Side-chain edits in a minibinder against a Clostridium protein

The target was a putative restriction endonuclease domain-containing protein from Clostridium, possibly a single domain of it. Its modelled binding site spanned several strands and the neighboring helical and loop residues, mixing hydrophobic and charged side chains.

Target sequence: MRNYIGDVFYTEDEFEDIQANFNGKAEYDNGAIYLSSNTSQKHNIILNNINAYLTLYFREKNCRAYTEQIEVIFKSENDIKKYKPDIFVMCGNAEKKGESFLTSPKIIFEILSKSTSKLDKGAKYYTYEKYGVLEYNLVDQNGFIIQHTLIDGLYEITNTFKKGDKYISSIFTDLIIDIDLIFSE

The starting minibinder, 71 residues long: SVEEEAQEVFEEVREKAQTPPYYLDGEFDKLKFGDNPEIQEFLVELIRLLLANNYYLRVDNGELMAKKRKQ

Modelled complex:
Amino acid sequence: MRNYIGDVFYTEDEFEDIQANFNGKAEYDNGAIYLSSNTSQKHNIILNNINAYLTLYFREKNCRAYTEQIEVIFKSENDIKKYKPDIFVMCGNAEKKGESFLTSPKIIFEILSKSTSKLDKGAKYYTYEKYGVLEYNLVDQNGFIIQHTLIDGLYEITNTFKKGDKYISSIFTDLIIDIDLIFSE
Amino acid sequence: SVEEEAQEVFEEVREKAQTPPYYLDGEFDKLKFGDNPEIQEFLVELIRLLLANNYYLRVDNGELMAKKRKQ
Repeated sequence: MRNYIGDVFYTEDEFEDIQANFNGKAEYDNGAIYLSSNTSQKHNIILNNINAYLTLYFREKNCRAYTEQIEVIFKSENDIKKYKPDIFVMCGNAEKKGESFLTSPKIIFEILSKSTSKLDKGAKYYTYEKYGVLEYNLVDQNGFIIQHTLIDGLYEITNTFKKGDKYISSIFTDLIIDIDLIFSE
Repeated sequence: SVEEEAQEVFEEVREKAQTPPYYLDGEFDKLKFGDNPEIQEFLVELIRLLLANNYYLRVDNGELMAKKRKQ
């Protein structure tokens, strides 16, 4: 279950302590902490289906797919966010801080749940746009994907995909996945 | 019907789109939708209709924001 912890401002050090003692996913956004419990079986199946194709596609390429547990830090002068996207693609000479990335992913998929939908469509959407994530996919567990692509510094919806369609990355145009296989149980 | 709703929304968005290029300075027409599965299928078909009719589209916190591109 994803929860916002009150009106209290937390420092980054306080976040690290909370994260270390929490059995689940913790995320940080300018002093706010979001806690998520374990995801559903359906979420896990969709995530694994997407990741399997991404892993195979990126084998022997200068990119790699990561899931769930890997932190990406988005930071500028007066802005600090630490998110753990459901699935992301990181390429090239990514900058790291320990096990966390400081470089923005090229592609992110967020698999929507009732508890996470507002964050994925709100704060995360604008963060990924601001920090240059090139493609952002909102995956609805009812069988569709809305693809956003960064064009001239702003996201535009460039496609939707549903049962019977093929997902096609706007960034890696030969990265093609049957939608039916993504949502197969 | 979902198709009737899509046509009404399309016509409303078309009428409001007056200043191309307008997506960067962003007065978007907004369409609110919930998490109802029937609305989600409608959303996908509406997005396809608007993209085919040269609209710039964003989704923000459950609201579809649309602005017709200058041609």

All structures and binding outcomes described here were computed, not measured. Each trial edited the template, meaning the best design so far, and was compared with it.

Trial 1, Y23→F + L51→K + L57→I + R58→L, scored below the template. In the binder's first strand, L57 had packed against target I157 and shared a backbone hydrogen bond with it, while R58 formed a salt bridge with target E129. Leucine cannot keep that bridge, but the variant could not be placed reliably, and no single edit could be blamed.

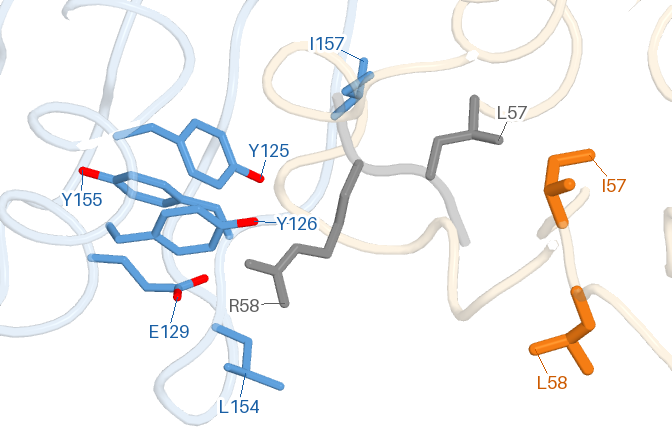
R58→L and L57→I overlaid on the template's pose near target Y125, E129, L154 and I157, with old side chains gray, new ones orange and target residues blue. Only one of the repeated predictions is pictured each time, with dashes for its possible hydrogen bonds; the discussion ignores those that don't recur across predictions.

In trial 2, Q40→M + L57→Y + L64→H, predicted affinity fell. Binder Q40 had rested against target F144, and L57 against target I157, which binder L64 also grazed. Tyrosine and histidine may have suited that aliphatic neighbor poorly, though there was no dependable pose to confirm it.

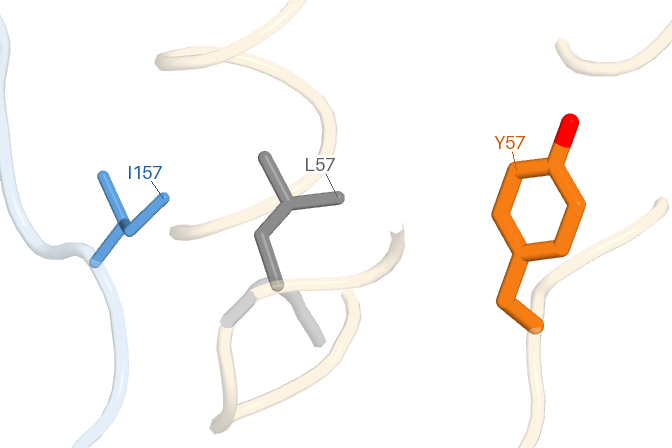
L57→Y superimposed on the template's pose beside target I157.

Trial 3, L24→E, left predicted binding essentially unchanged. Neither residue at this loop position made lasting contact with the target, which probably explains why a charge was tolerated. Elsewhere, binder V59 gained a backbone hydrogen bond to target Y125. The edit was not kept.

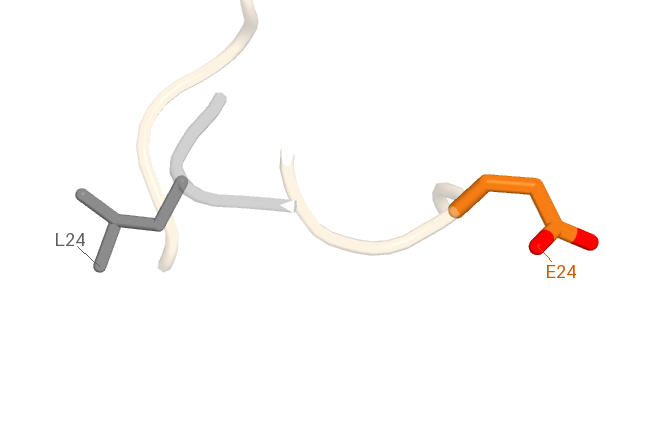
L24→E, with the old binder overlaid on the new pose and no target residue near enough to show.

Trial 4, R69→V, was predicted to be harmful. Binder R69 had formed a salt bridge with target E156, something valine cannot do. The variant's placement was uncertain, but the loss of that charge pair was a plausible cause.

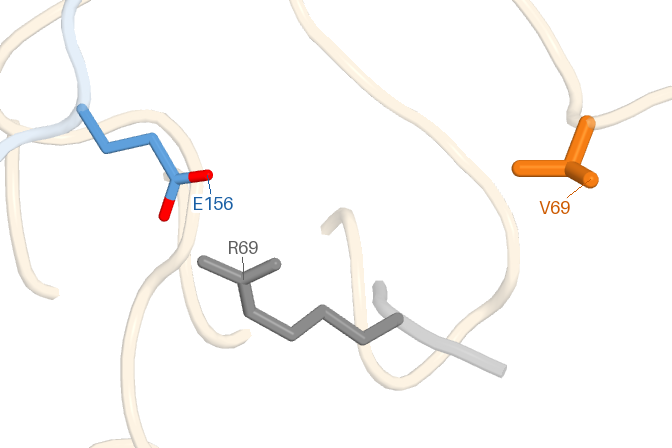
R69→V laid over the template's pose next to target E156.

With Q40→S in trial 5, predicted affinity rose sharply. Glutamine in the binder's second helix had packed against target F144, whereas serine only brushed it. The binder shifted: its I39 settled against target D140 and F144, and its P37 backbone hydrogen-bonded to target K121, although links from binder R58 to target E129 and binder D60 to target Y126 were lost. The smaller side chain probably let the helix seat more comfortably. This variant became the template.

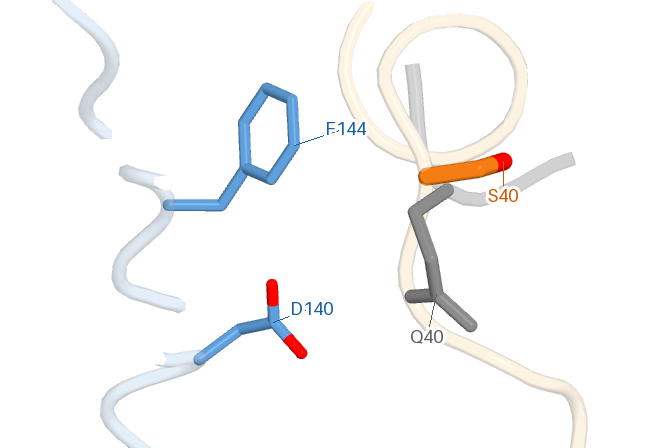
Q40→S beside target D140 and F144.

Trial 6, N36→Q + S40→I + R48→K, was predicted to destabilize the complex. Binder Q36 lost the contact that asparagine had with target K121. Binder K48 kept the salt bridge to target D165 but only part of arginine's hydrogen bonding to target T160. Binder I40 now pressed on target D140 and F144 in place of I39, suggesting that bulk at position 40 disturbed the helix's seating.

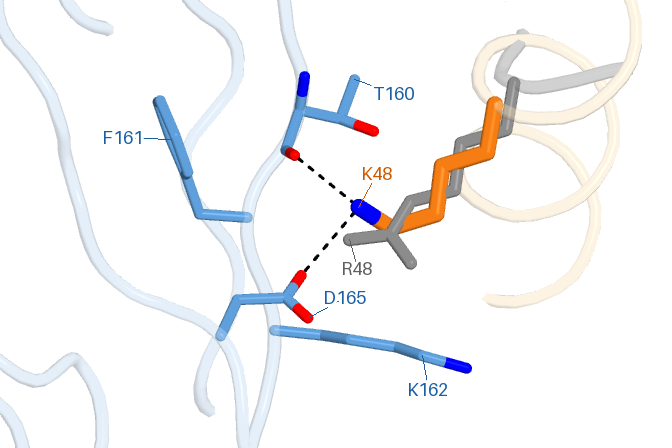
R48→K with target T160, F161, K162 and D165.

Trial 7, S40→T + E41→Y + Y56→F + R69→K, scored about level with the template, which was retained. Salt bridges from binder E41 to target K162 and binder R69 to target E156 disappeared, while F56 lay against E156 as tyrosine had. In a shifted pose, binder T40 packed against target D140 and F144, and binder F33 reached target L112 and D140. Gains and losses may have cancelled.

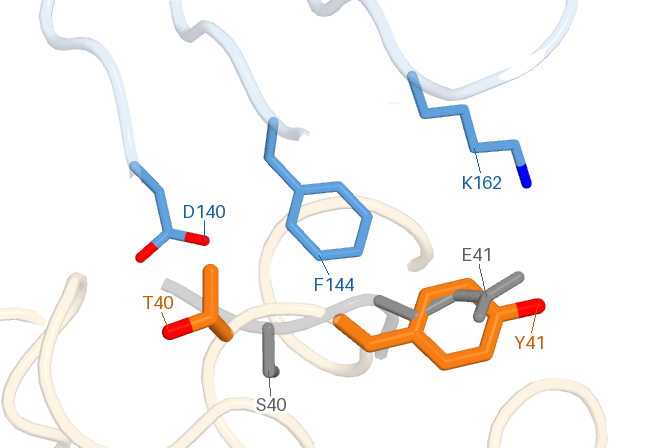
E41→Y and S40→T near target D140, F144 and K162.

In trial 8, I39→D + I47→L + R48→K + R58→I, predicted binding was greatly reduced. All the replaced residues had touched the target: I39 at K121, D140, F144 and I146; I47 at I157 and T160; R48 at T160, K162 and D165; and R58 at L154. An aspartate near target D140 might have been repelled, but without a trustworthy pose the cause stayed open.

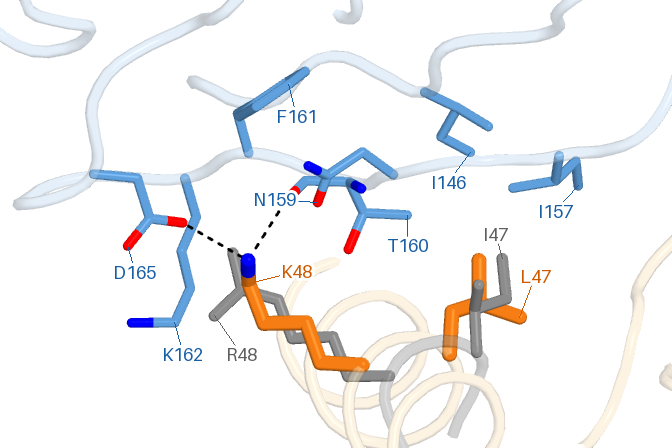
R48→K and I47→L among target I146, I157, T160, K162 and D165.

Trial 9, I39→E + Y56→E + D60→V, scored above the template and replaced it. The edited residues' contacts did not explain this: binder E39 gave up isoleucine's packing, E56 sat near the like-charged target E156, and V60 only skimmed target Y126. The benefit may have come from a change of pose, in which binder F33 packed against target L112 and L138 and made a backbone hydrogen bond to target K121.

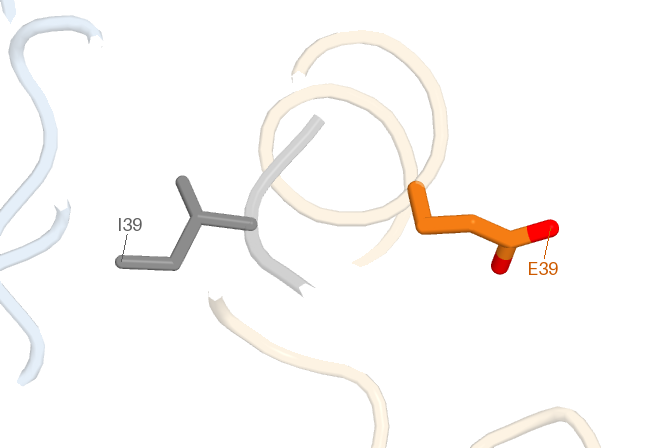
I39→E, with the old binder superimposed on the new pose and no target residue within drawing range.

Trial 10, L31→F + G34→S + E39→I, was predicted to destabilize the complex severely. In the template, binder L31 had made a backbone hydrogen bond to target K121, G34 had lightly touched target L112 and D140, and E39 had no stable partner. No reliable arrangement emerged for the variant, leaving the loss unexplained.

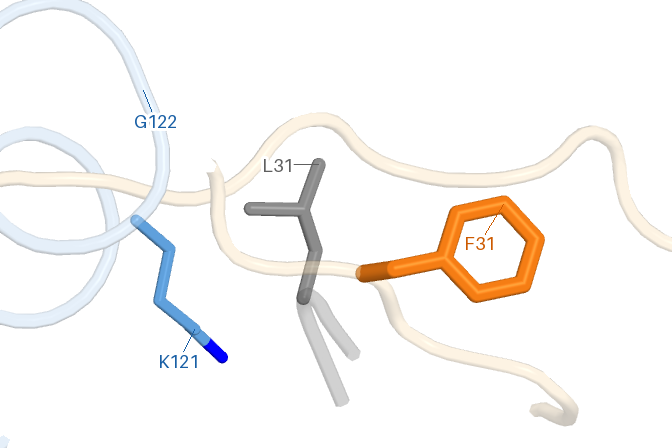
L31→F overlaid on the template's pose near target K121 and G122.

Trial 11, F28→W + L31→F + G34→S, improved predicted binding. Binder F28 had lacked any steady contact, but W28 packed against target K121, L138, I146 and H148. Binder F31 lay against a largely hydrophobic patch including target L112, L138, F144 and I146, a natural surface for an aromatic ring. Both backbones hydrogen-bonded to target K121, and that of binder S34 to target N142. Since two of these edits also appeared in trial 10, their value apparently depended on having W28, keeping E39, or both. All three entered the template.

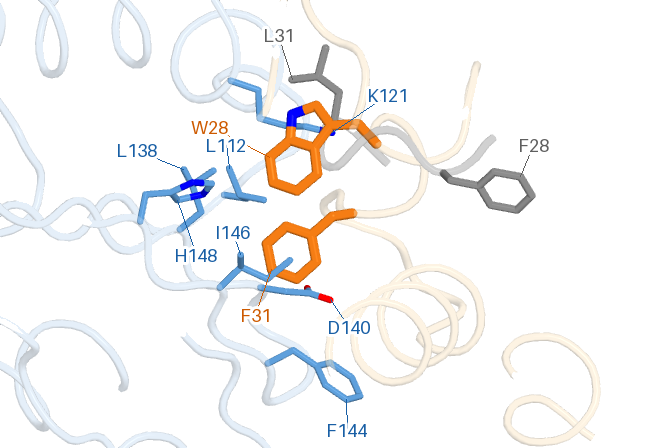
L31→F and F28→W among target L112, K121, L138, F144, I146 and H148, with the old binder laid over the new pose.

Trial 12, K32→G, was predicted to be harmless but brought no clear gain, and it was not carried forward. Lysine had only grazed the target. Glycine made a backbone hydrogen bond to target D140, perhaps offset by binder F33 losing contact with target L112 and Q141.

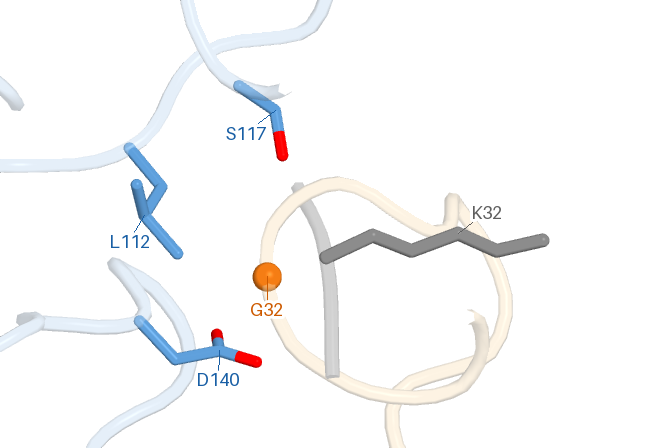
K32→G beside target L112, S117 and D140.

Under E56→V in trial 13, predicted affinity fell steeply. Valine still packed against target E156 and removed a like-charge pairing, so local chemistry did not account for the drop. Farther away, binder W28 lost its contacts with target K121 and L138, hinting at an indirect effect on the loop.

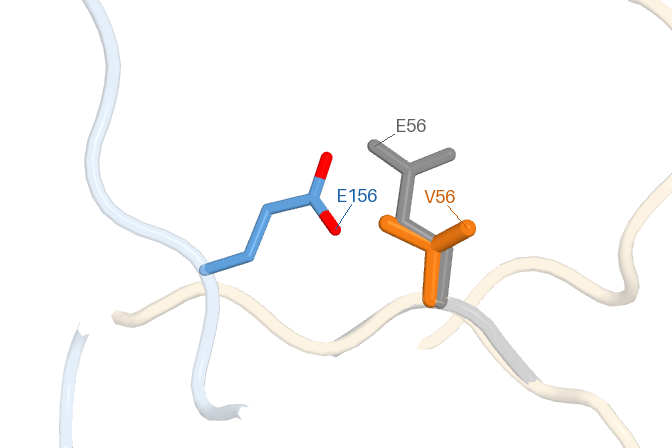
E56→V next to target E156.

Trial 14, F31→G + K32→G + S40→E, scored far below the template. Glycine at binder position 31 gave up the ring's broad packing, and E40 replaced serine's hydrogen bond to target D140 with a like charge beside it. Binder W28 also lost its hydrogen bond to target K121. Because K32→G alone had been neutral, the other two edits were the likelier causes.

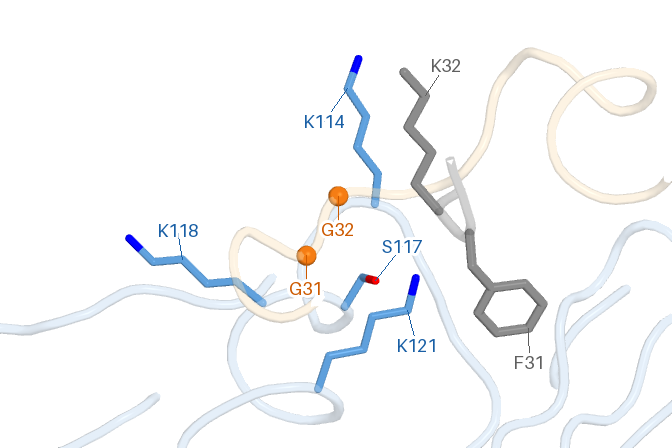
F31→G and K32→G near target K114, S117, K118 and K121, with the old binder overlaid on the new pose.

Trial 15, E8→R + D25→K + Y55→I + E56→V, was predicted to stabilize the complex, and its edits were kept. Binder positions 8, 25 and 55 had no persistent target contact before or after. V56 again removed the like charge beside target E156, but this time binder W28 held its contacts. Binder L51 gained packing against target I157, while F33 lost it against target Q141. The accompanying edits apparently compensated for valine or changed its effect, though the contacts did not show how.

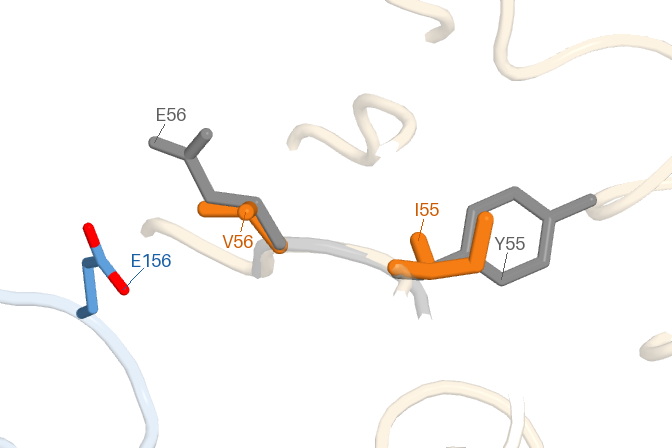
E56→V and Y55→I with target E156.

The design from trial 15 was the best overall and scored far above the start. It carried R8, K25, W28, F31, S34, E39, S40, I55, V56 and V60, accumulated from trials 5, 9, 11 and 15.

Its sequence: SVEEEAQRVFEEVREKAQTPPYYLKGEWDKFKFSDNPEESEFLVELIRLLLANNIVLRVVNGELMAKKRKQ

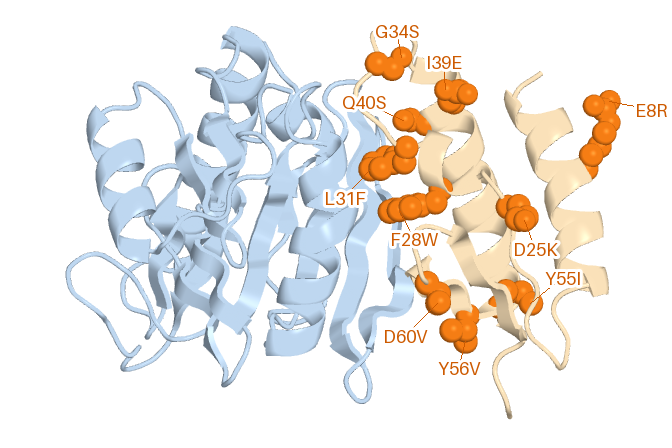
The whole final complex, with the target pale blue, the binder pale orange and side chains that differ from the start as orange spheres.

For this target, the predictions favored a binder loop with large aromatics, W28 and F31 together, covering the patch around target L138 and I146 while their backbones bonded to target K121. In the second helix they favored a small hydroxyl side chain at position 40, facing target D140 and F144, with serine giving the only gain traced to a single edit.

The rest of the modelled interface was supported more by contacts than by isolated edits. Aliphatic binder residues V44, I47, L51 and L57 covered target F144, I146, I157 and T160, and the L57 backbone paired with that of I157. Binder E45, R48, R58 and R69 met opposite charges at target K162, D165, E129 and E156, respectively.

The predictions disfavored variants with a bulky or acidic residue at binder position 40, glycine at 31 or valine at 69. They also argued against transferring edits without their context, since V56 and the F31 and S34 pair each appeared in both a gain and a large loss.